Designing a minibinder against a bacterial PUA domain

The binder covers a short helix of a bacterial PUA domain-containing protein, along with the loops around it. This surface mixes small and hydrophobic side chains with a few charged ones.

Target sequence: LKTKGSMMIDTGAVAALHLGKSLLSVGVTGIEGDFHKGDAICILNTDKHEIARGLTNYAASDAKKIMGHKSSAFENILGYGGCAEMIHRDDLVLHAGKKS

Starting binder, 93 residues: SERVRAEYEAAIASAEAEGVTVPVEIVRDFHRRAIASRRVPPRIRRVHERVLARLEREYGGREEVSLADVFALFLEEAEREGGIRFADFFYAQ

Predicted complex (target, then binder):
């Protein structure tokens, strides 16, 4: 499955994903690529290592507007109401750890 | 160091702002896997063991626990071990 872009996330978001939570926009620190709702994207930690892949709930342009903001702000920022999660936990696959 | 502590504090603040909770059993399983892993360094394993023991003592009878509270346990136990980066709990390579 080819990915259409990437999201870089902070350490707290990495931890939340490992504990079974969805990716929230407040934890997103960078967006690359041109993608649409439903596209597969790479999720990168602060060292730019790919730790997961998932299906985005937001196109790249909207994702860039809401990154770093709480879901309560989305309608004000976007002009429409949408999913609270950037990527829902059911649409996200964490990669297995690698030997160090 | 202040940079290491800041990682935890930022994660705690973010989790509090969103009001995120997590099933206690998911947190148990996370720690159990890390403790059983031969790839986890001894210092990090000891922190996982202590966090798991505290989780059971303080939250073991609950179905869910706030993510901020879990991250606070990580911080407190990591500081007792002489400081461990928050990120190091999640890159078990």
């Amino acid at each position: 499955l080819k990915t259409k872009g990437s999201m870089m996330i902070d350490t707290g978001a990495v931890a939340a994903l490992h504990l079974g939570k969805s990716l929230l926009s407040v934890g997103v620190t960078g967006i690359e690529g041109d993608f649409h709702k439903g596209d597969a994207i790479c999720i990168l930690n602060t060292d730019k290592h790919e730790i997961a892949r998932g299906l985005t709930n937001y196109a790249a342009s909207d994702a860039k507007k809401i990154m770093g903001h709480k879901s309560s702000a989305f309608e004000n920022i976007l002009g429409y109401g949408g999913c609270a999660e950037m990527i829902h936990r059911d649409d996200l696959v964490l990669h297995a750890g690698k030997k160090s | 160091s202040e940079r290491v502590r800041a990682e935890y504090e930022a994660a705690i603040a973010s989790a509090e702002a969103e009001g995120v909770t997590v099933p206690v059993e998911i947190v148990r399983d996370f720690h159990r896997r890390a403790i059983a892993s031969r790839r986890v360094p001894p210092r990090i394993r000891r922190v996982h063991e202590r966090v798991l023991a505290r989780l059971e003592r303080e939250y073991g009878g609950r179905e869910e626990v706030s993510l901020a509270d879990v991250f606070a346990l990580f911080l407190e136990e990591a500081e007792r071990e002489g400081g461990i980066r928050f990120a190091d709990f999640f890159y078990a390579q």

The target's helix includes T11, G12, A15, A16, H18 and L19, and the following loop carries K21 and L24. All structures and binding effects here are computed estimates that experiments would have to confirm. Each step mutates the parent sequence, the best binder so far, and only a predicted improvement is carried forward.

Step 1. The binder's F90 rests on the target's V14, A15 and H18, while its Q93 grazes target K98. Which way does predicted affinity move with F to L at position 90 and Q to E at 93? Result: Sharply downward. No reliable binding pose emerges. Leucine may cover the helix less well than a ring, though the two mutations cannot be separated.

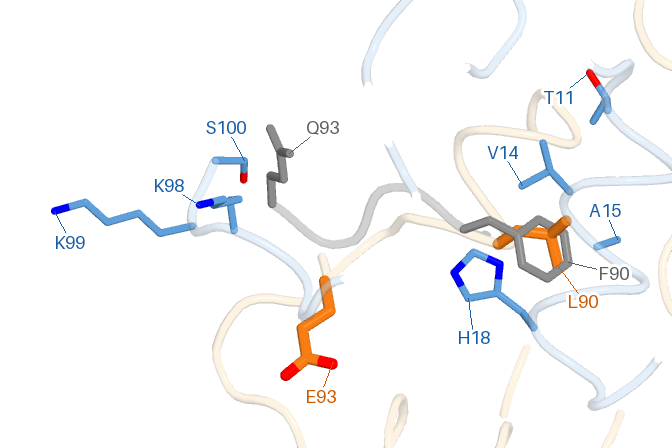
F to L at 90 and Q to E at 93 near target V14, A15, H18 and K98, with old side chains gray, new ones orange and target residues blue. Dashes in these pictures mark polar contacts in a single prediction; the discussion ignores those that don't recur across predictions.

Step 2. Binder E18 lies against target L24, V20 against target K21, and Y91 hydrogen-bonds to target N45. Where does predicted binding stand with E to Q at position 18, V to F at 20 and Y to G at 91? Result: Ahead, making this the parent sequence. The pose shifts: Q18 meets target A13 and V26, F20 spans target A16, K21 and L24, and binder S14 hydrogen-bonds to target D10. The ring's wider coverage plausibly helps offset the lost N45 bond, but no mutation earns sole credit.

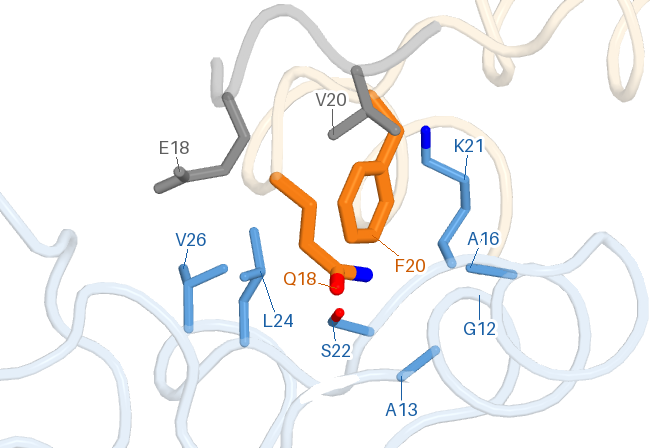
E to Q at 18 and V to F at 20 near target A13, A16, K21, L24 and V26.

Step 3. Binder Q18 touches target A13 and V26, and F86 covers target T11 and A15. Is predicted binding weaker or stronger with Q to H at position 18 and F to M at 86? Result: Much weaker. The model cannot place the binder with confidence. Histidine may fit awkwardly, or flexible methionine may be a poor substitute for a flat ring.

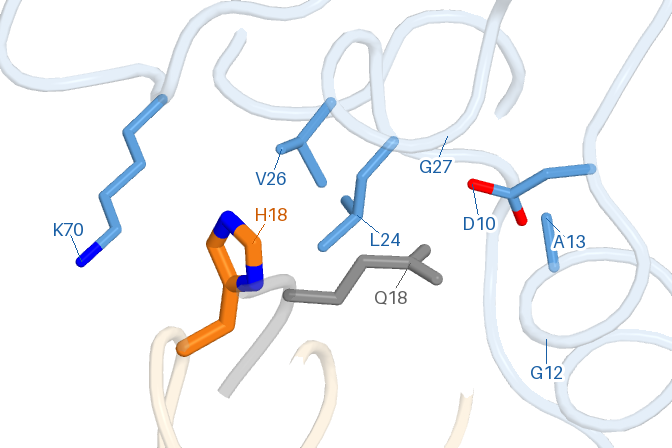
Q to H at 18 near target A13, L24 and V26.

Step 4. Binder F30 leans on target L19, and A92 has no lasting contact. How does predicted affinity move with F to Y at position 30 and A to P at 92? Result: It stays about level, and neither is kept. Y30 reaches target H18 as well as L19, but losses elsewhere, including binder F71 against L19, may cancel the gain.

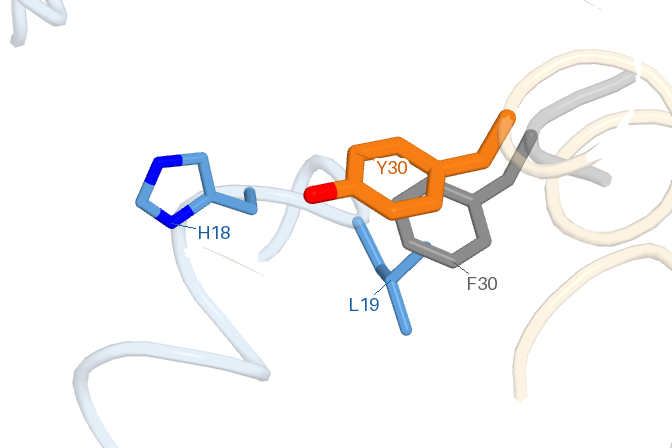
F to Y at 30 beside target H18 and L19.

Step 5. Neither E76 nor A92 of the binder steadily touches the target. Where do E to R at position 76 and A to P at 92 leave predicted binding? Result: Ahead of the parent sequence, which adopts both. Neither new residue makes steady contact, though binder V22 now meets target K21. Any benefit is probably indirect, perhaps through altered charge or a stiffer tail.

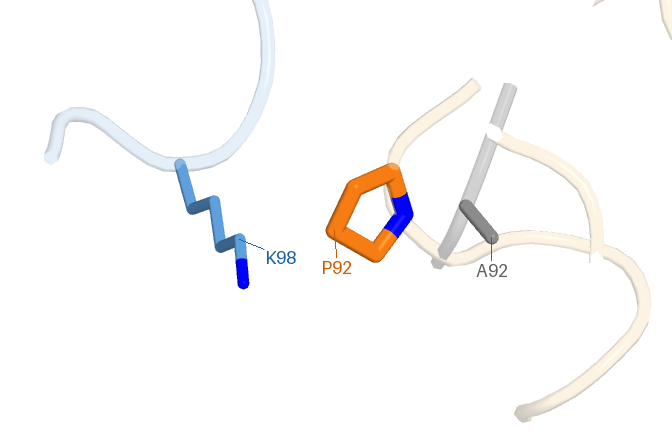
A to P at 92 near target K98.

Step 6. Binder I26 only brushes target L19, and L75 has no steady contact. Is modelled binding weaker or stronger with I to V at position 26 and L to E at 75? Result: Much stronger, and both are kept. Binder V26 settles against L19, while F71 trades L19 for target G12. The smaller side chain may let the helices seat better, although E75 could contribute from outside the interface.

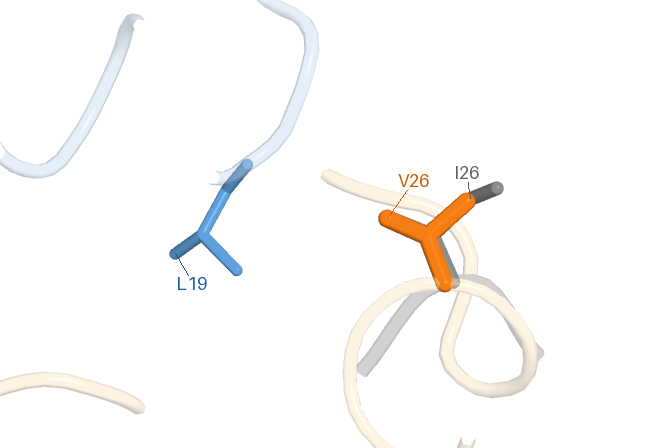
I to V at 26 beside target L19.

Step 7. Binder V22 touches target K21, F71 covers target G12 and A15, F86 covers target T11 and A15, and G91 has no steady partner. Where does predicted affinity go with V to E at position 22, F to L at 71, F to N at 86 and G to D at 91? Result: Far downward. No dependable pose remains. Removing both rings from target A15 is a likely cause, since such a small residue relies on its partners to fill the space.

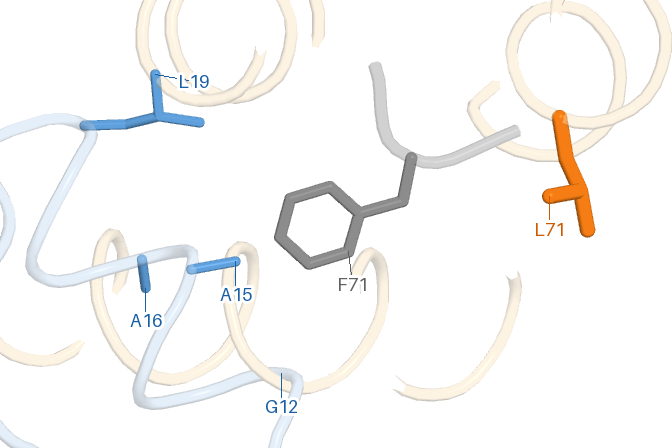
F to L at 71 near target G12, A15, A16 and L19.

Step 8. Binder Q18 skims target G12, A13, A16, L24 and V26, while P41, G61 and F89 lack steady contacts. Where does predicted binding stand with Q to E at position 18, P to S at 41, G to D at 61 and F to L at 89? Result: Far behind. The docking becomes uncertain. A charge may suit this mostly nonpolar patch poorly, or the loop mutations may disturb the fold.

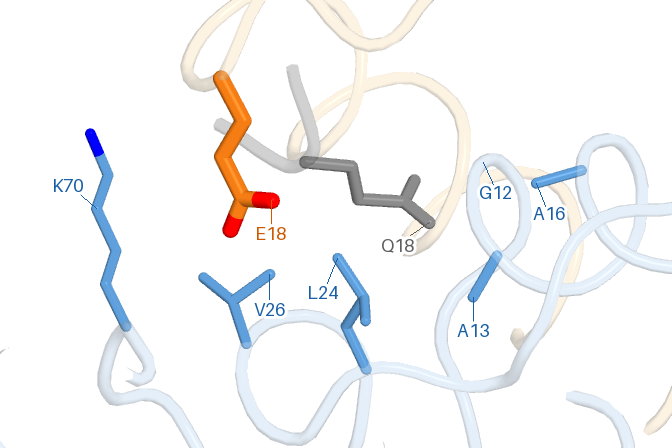
Q to E at 18 near target G12, A13, A16, L24 and V26.

Step 9. Binder A17 lightly touches target V26 and K70, and I44 has no steady contact. Is predicted binding weaker or stronger with A to D at position 17 and I to R at 44? Result: Much weaker. No credible complex is found. Aspartate may be costly beside valine despite the nearby lysine, and arginine could upset the binder's own packing.

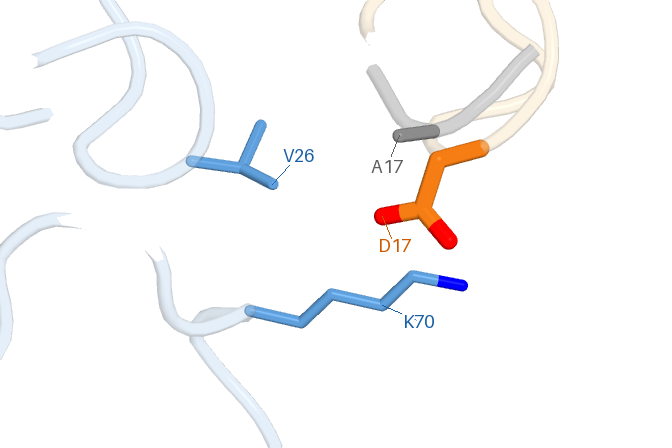
A to D at 17 near target V26 and K70.

Step 10. Binder Q18 skims the patch around target G12, F71 lies on target G12 and A15, and F89 has no steady partner. How does computed affinity move with Q to A at position 18, F to Y at 71 and F to L at 89? Result: Steeply downward. The binder has no well-defined placement. Alanine gives up glutamine's reach and amide, and tyrosine's hydroxyl may crowd the target helix.

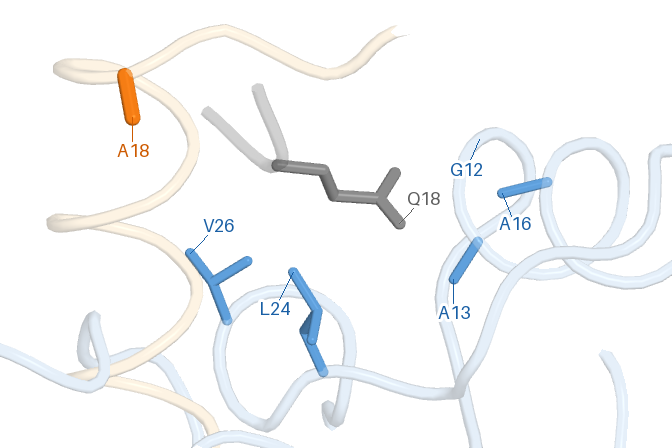
Q to A at 18 near target G12, A13, A16, L24 and V26.

Step 11. Binder F20 spans target A16, K21 and L24, and V22 also touches K21. Where do F to G at position 20 and V to M at 22 put predicted binding? Result: Far behind the parent sequence. No trustworthy pose appears. Glycine removes the ring and loosens the loop, which probably matters more than the longer methionine.

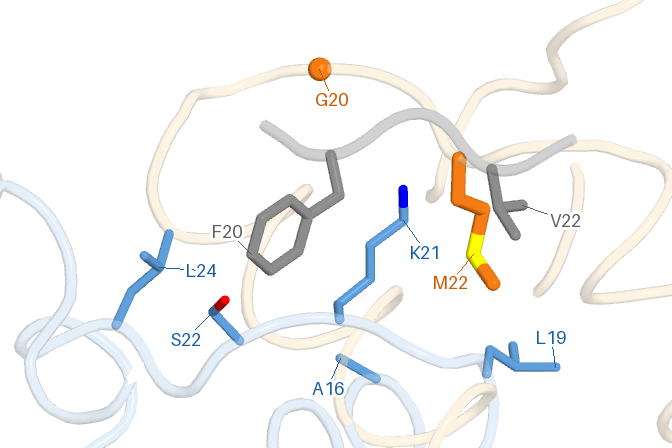
F to G at 20 and V to M at 22 near target A16, L19, K21 and L24.

Step 12. Binder A17 grazes target V26 and K70, and F20 spans target A16, K21 and L24. Is predicted binding weaker or stronger with A to I at position 17 and F to W at 20? Result: Weaker. W20 keeps the same partners and binder R85 gains a salt bridge to target D47, but binder S14 and F71 lose target D10 and G12, respectively. The extra bulk may nudge the binder out of place.

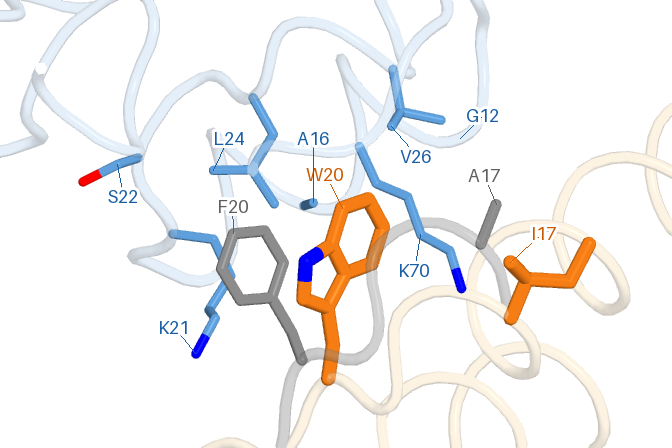
A to I at 17 and F to W at 20 near target A16, K21, L24, V26 and K70.

Step 13. Binder F30 rests on target L19, while F89 has no lasting contact. Which way does predicted affinity go with F to L at both positions 30 and 89? Result: Sharply downward. The model settles on no convincing pose. Position 30 is the likelier cause, as leucine may not cover L19 the way a ring does.

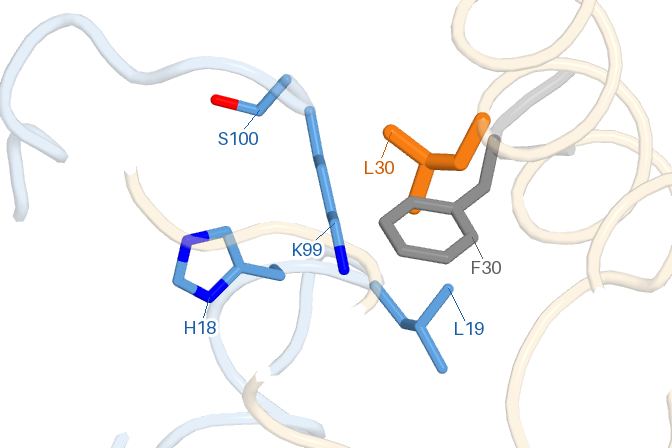
F to L at 30 near target H18 and L19.

Step 14. Binder F30 still rests on target L19, and A34 has no steady contact. Where does predicted binding stand with F to Y at position 30 and A to S at 34? Result: Ahead, and both join the parent sequence. Y30 touches target H18 and L19, binder F90 adds L19, and P92 reaches target G97. Tyrosine brought no net gain in step 4, so S34 or the changed background may matter.

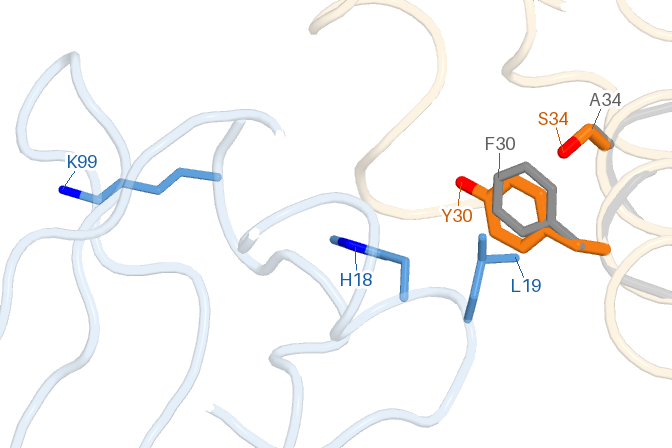
F to Y at 30 and A to S at 34 near target H18 and L19.

Step 15. Binder L67 touches target A16, and F90 covers target A15, H18 and L19. Is modelled binding weaker or stronger with L to K at position 67 and F to D at 90? Result: Much weaker. No reliable pose survives. Both mutations put charges against largely nonpolar surface, where shedding water is probably too costly.

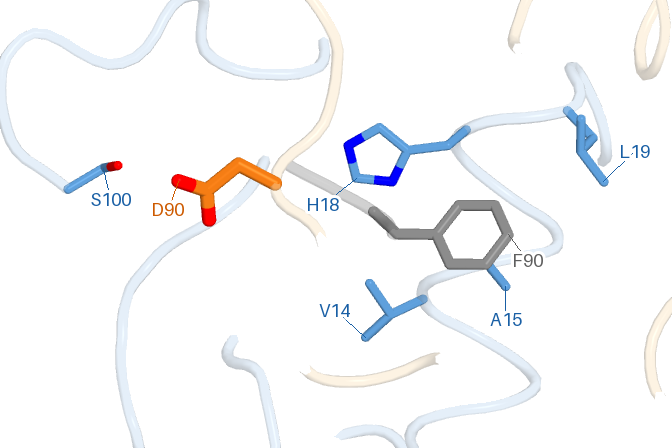
F to D at 90 near target A15, H18 and L19.

Step 16. Binder A17 meets target V26, F20 and V22 share target K21, and F90 covers target A15, H18 and L19. How does predicted affinity move with A to L at position 17, F to Y at 20, V to L at 22 and F to Y at 90? Result: Far downward. Y20 adds a hydrogen bond to the backbone of target S22 and L22 reaches target L19, yet Y90 loses H18 and binder V26 loses L19. Crowding is possible, but the contacts do not explain so large a drop.

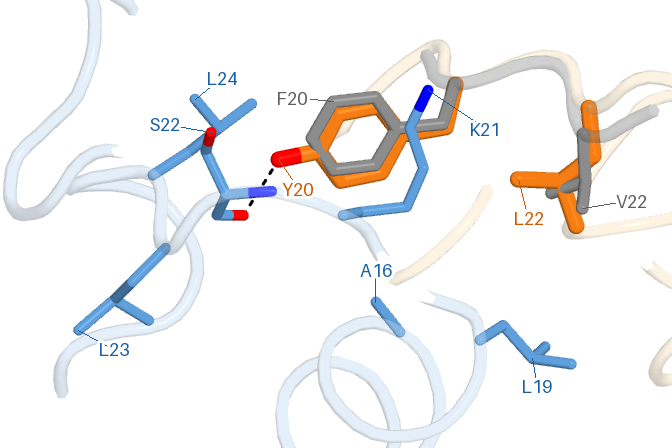
F to Y at 20 and V to L at 22 near target L19, K21, S22 and L24.

Step 17. Binder A17, V22 and L67 touch target V26, K21 and A16 respectively, and F90 lies across the target helix. Where does predicted binding stand with A to V at position 17, V to A at 22, L to F at 67 and F to H at 90? Result: Far behind. The placement is again uncertain. Histidine is more polar than phenylalanine, and the other mutations resize packed residues, so any could be responsible.

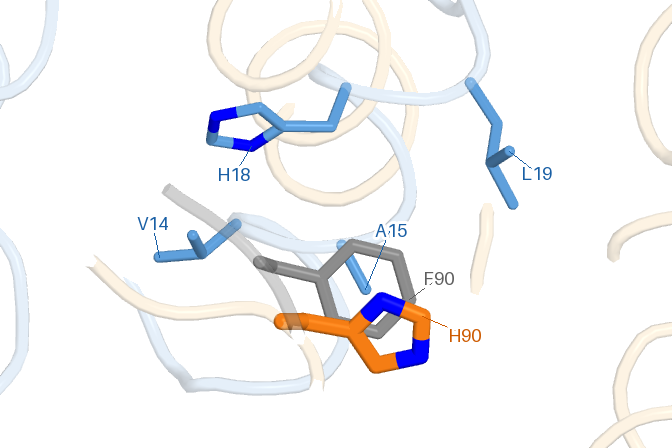
F to H at 90 near target A15, H18 and L19.

Step 18. Binder E7 grazes target T11, while H31, E79 and F89 lack steady contacts. Is predicted binding weaker or stronger with E to S at position 7, H to L at 31, E to L at 79 and F to L at 89? Result: Stronger, and all are kept. None steadily touches the target, and Y30 loses target H18, so contacts do not explain the gain. L89 is tolerated here, suggesting that its companions caused the losses in steps 8, 10 and 13.

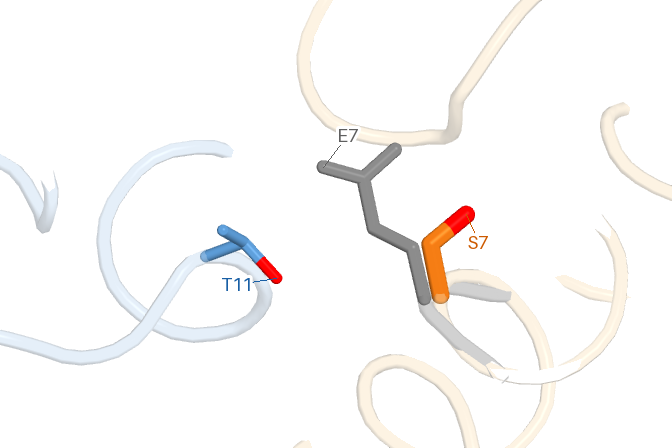
E to S at 7 near target T11.

The design from step 18 is the best overall, predicted to bind far better than the start.

Final sequence: SERVRASYEAAIASAEAQGFTVPVEVVRDYLRRSIASRRVPPRIRRVHERVLARLEREYGGREEVSLADVFALFEREALREGGIRFADLFGPQ

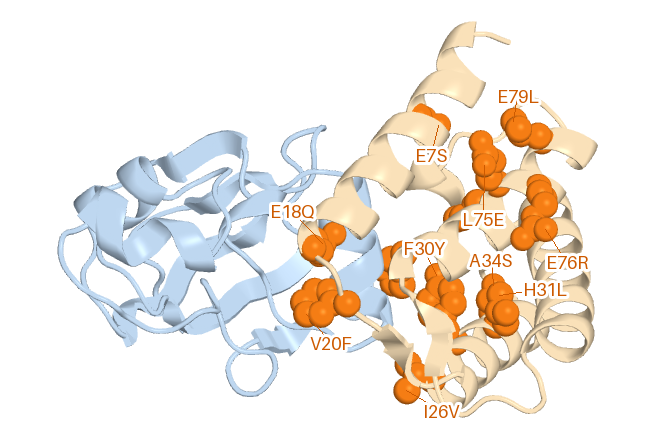
The final complex, with the target pale blue, the binder pale orange and side chains that differ from the start as orange spheres.

What does this target want? The predictions favor hydrophobic cover for its helix. Phenylalanines at binder positions 71, 86 and 90 surround target A15 and extend over T11, G12, H18 and L19, while valine at binder position 26 and an aromatic ring at 30 also meet L19. Binder F20 spans target A16, K21 and L24, with V22 alongside K21 and a small alanine at 17 against target V26.

Hydrogen bonds complete the modelled interface: binder S14 to target D10, Q18 to the backbone of target G12, and T21 through a backbone bond to target K21.

The predictions disfavor charges on the nonpolar patch, loss of the contacting rings, extra bulk at binder positions 17 and 20, and replacing Q18. Because mutations always come in groups, these preferences remain inferences about any single position.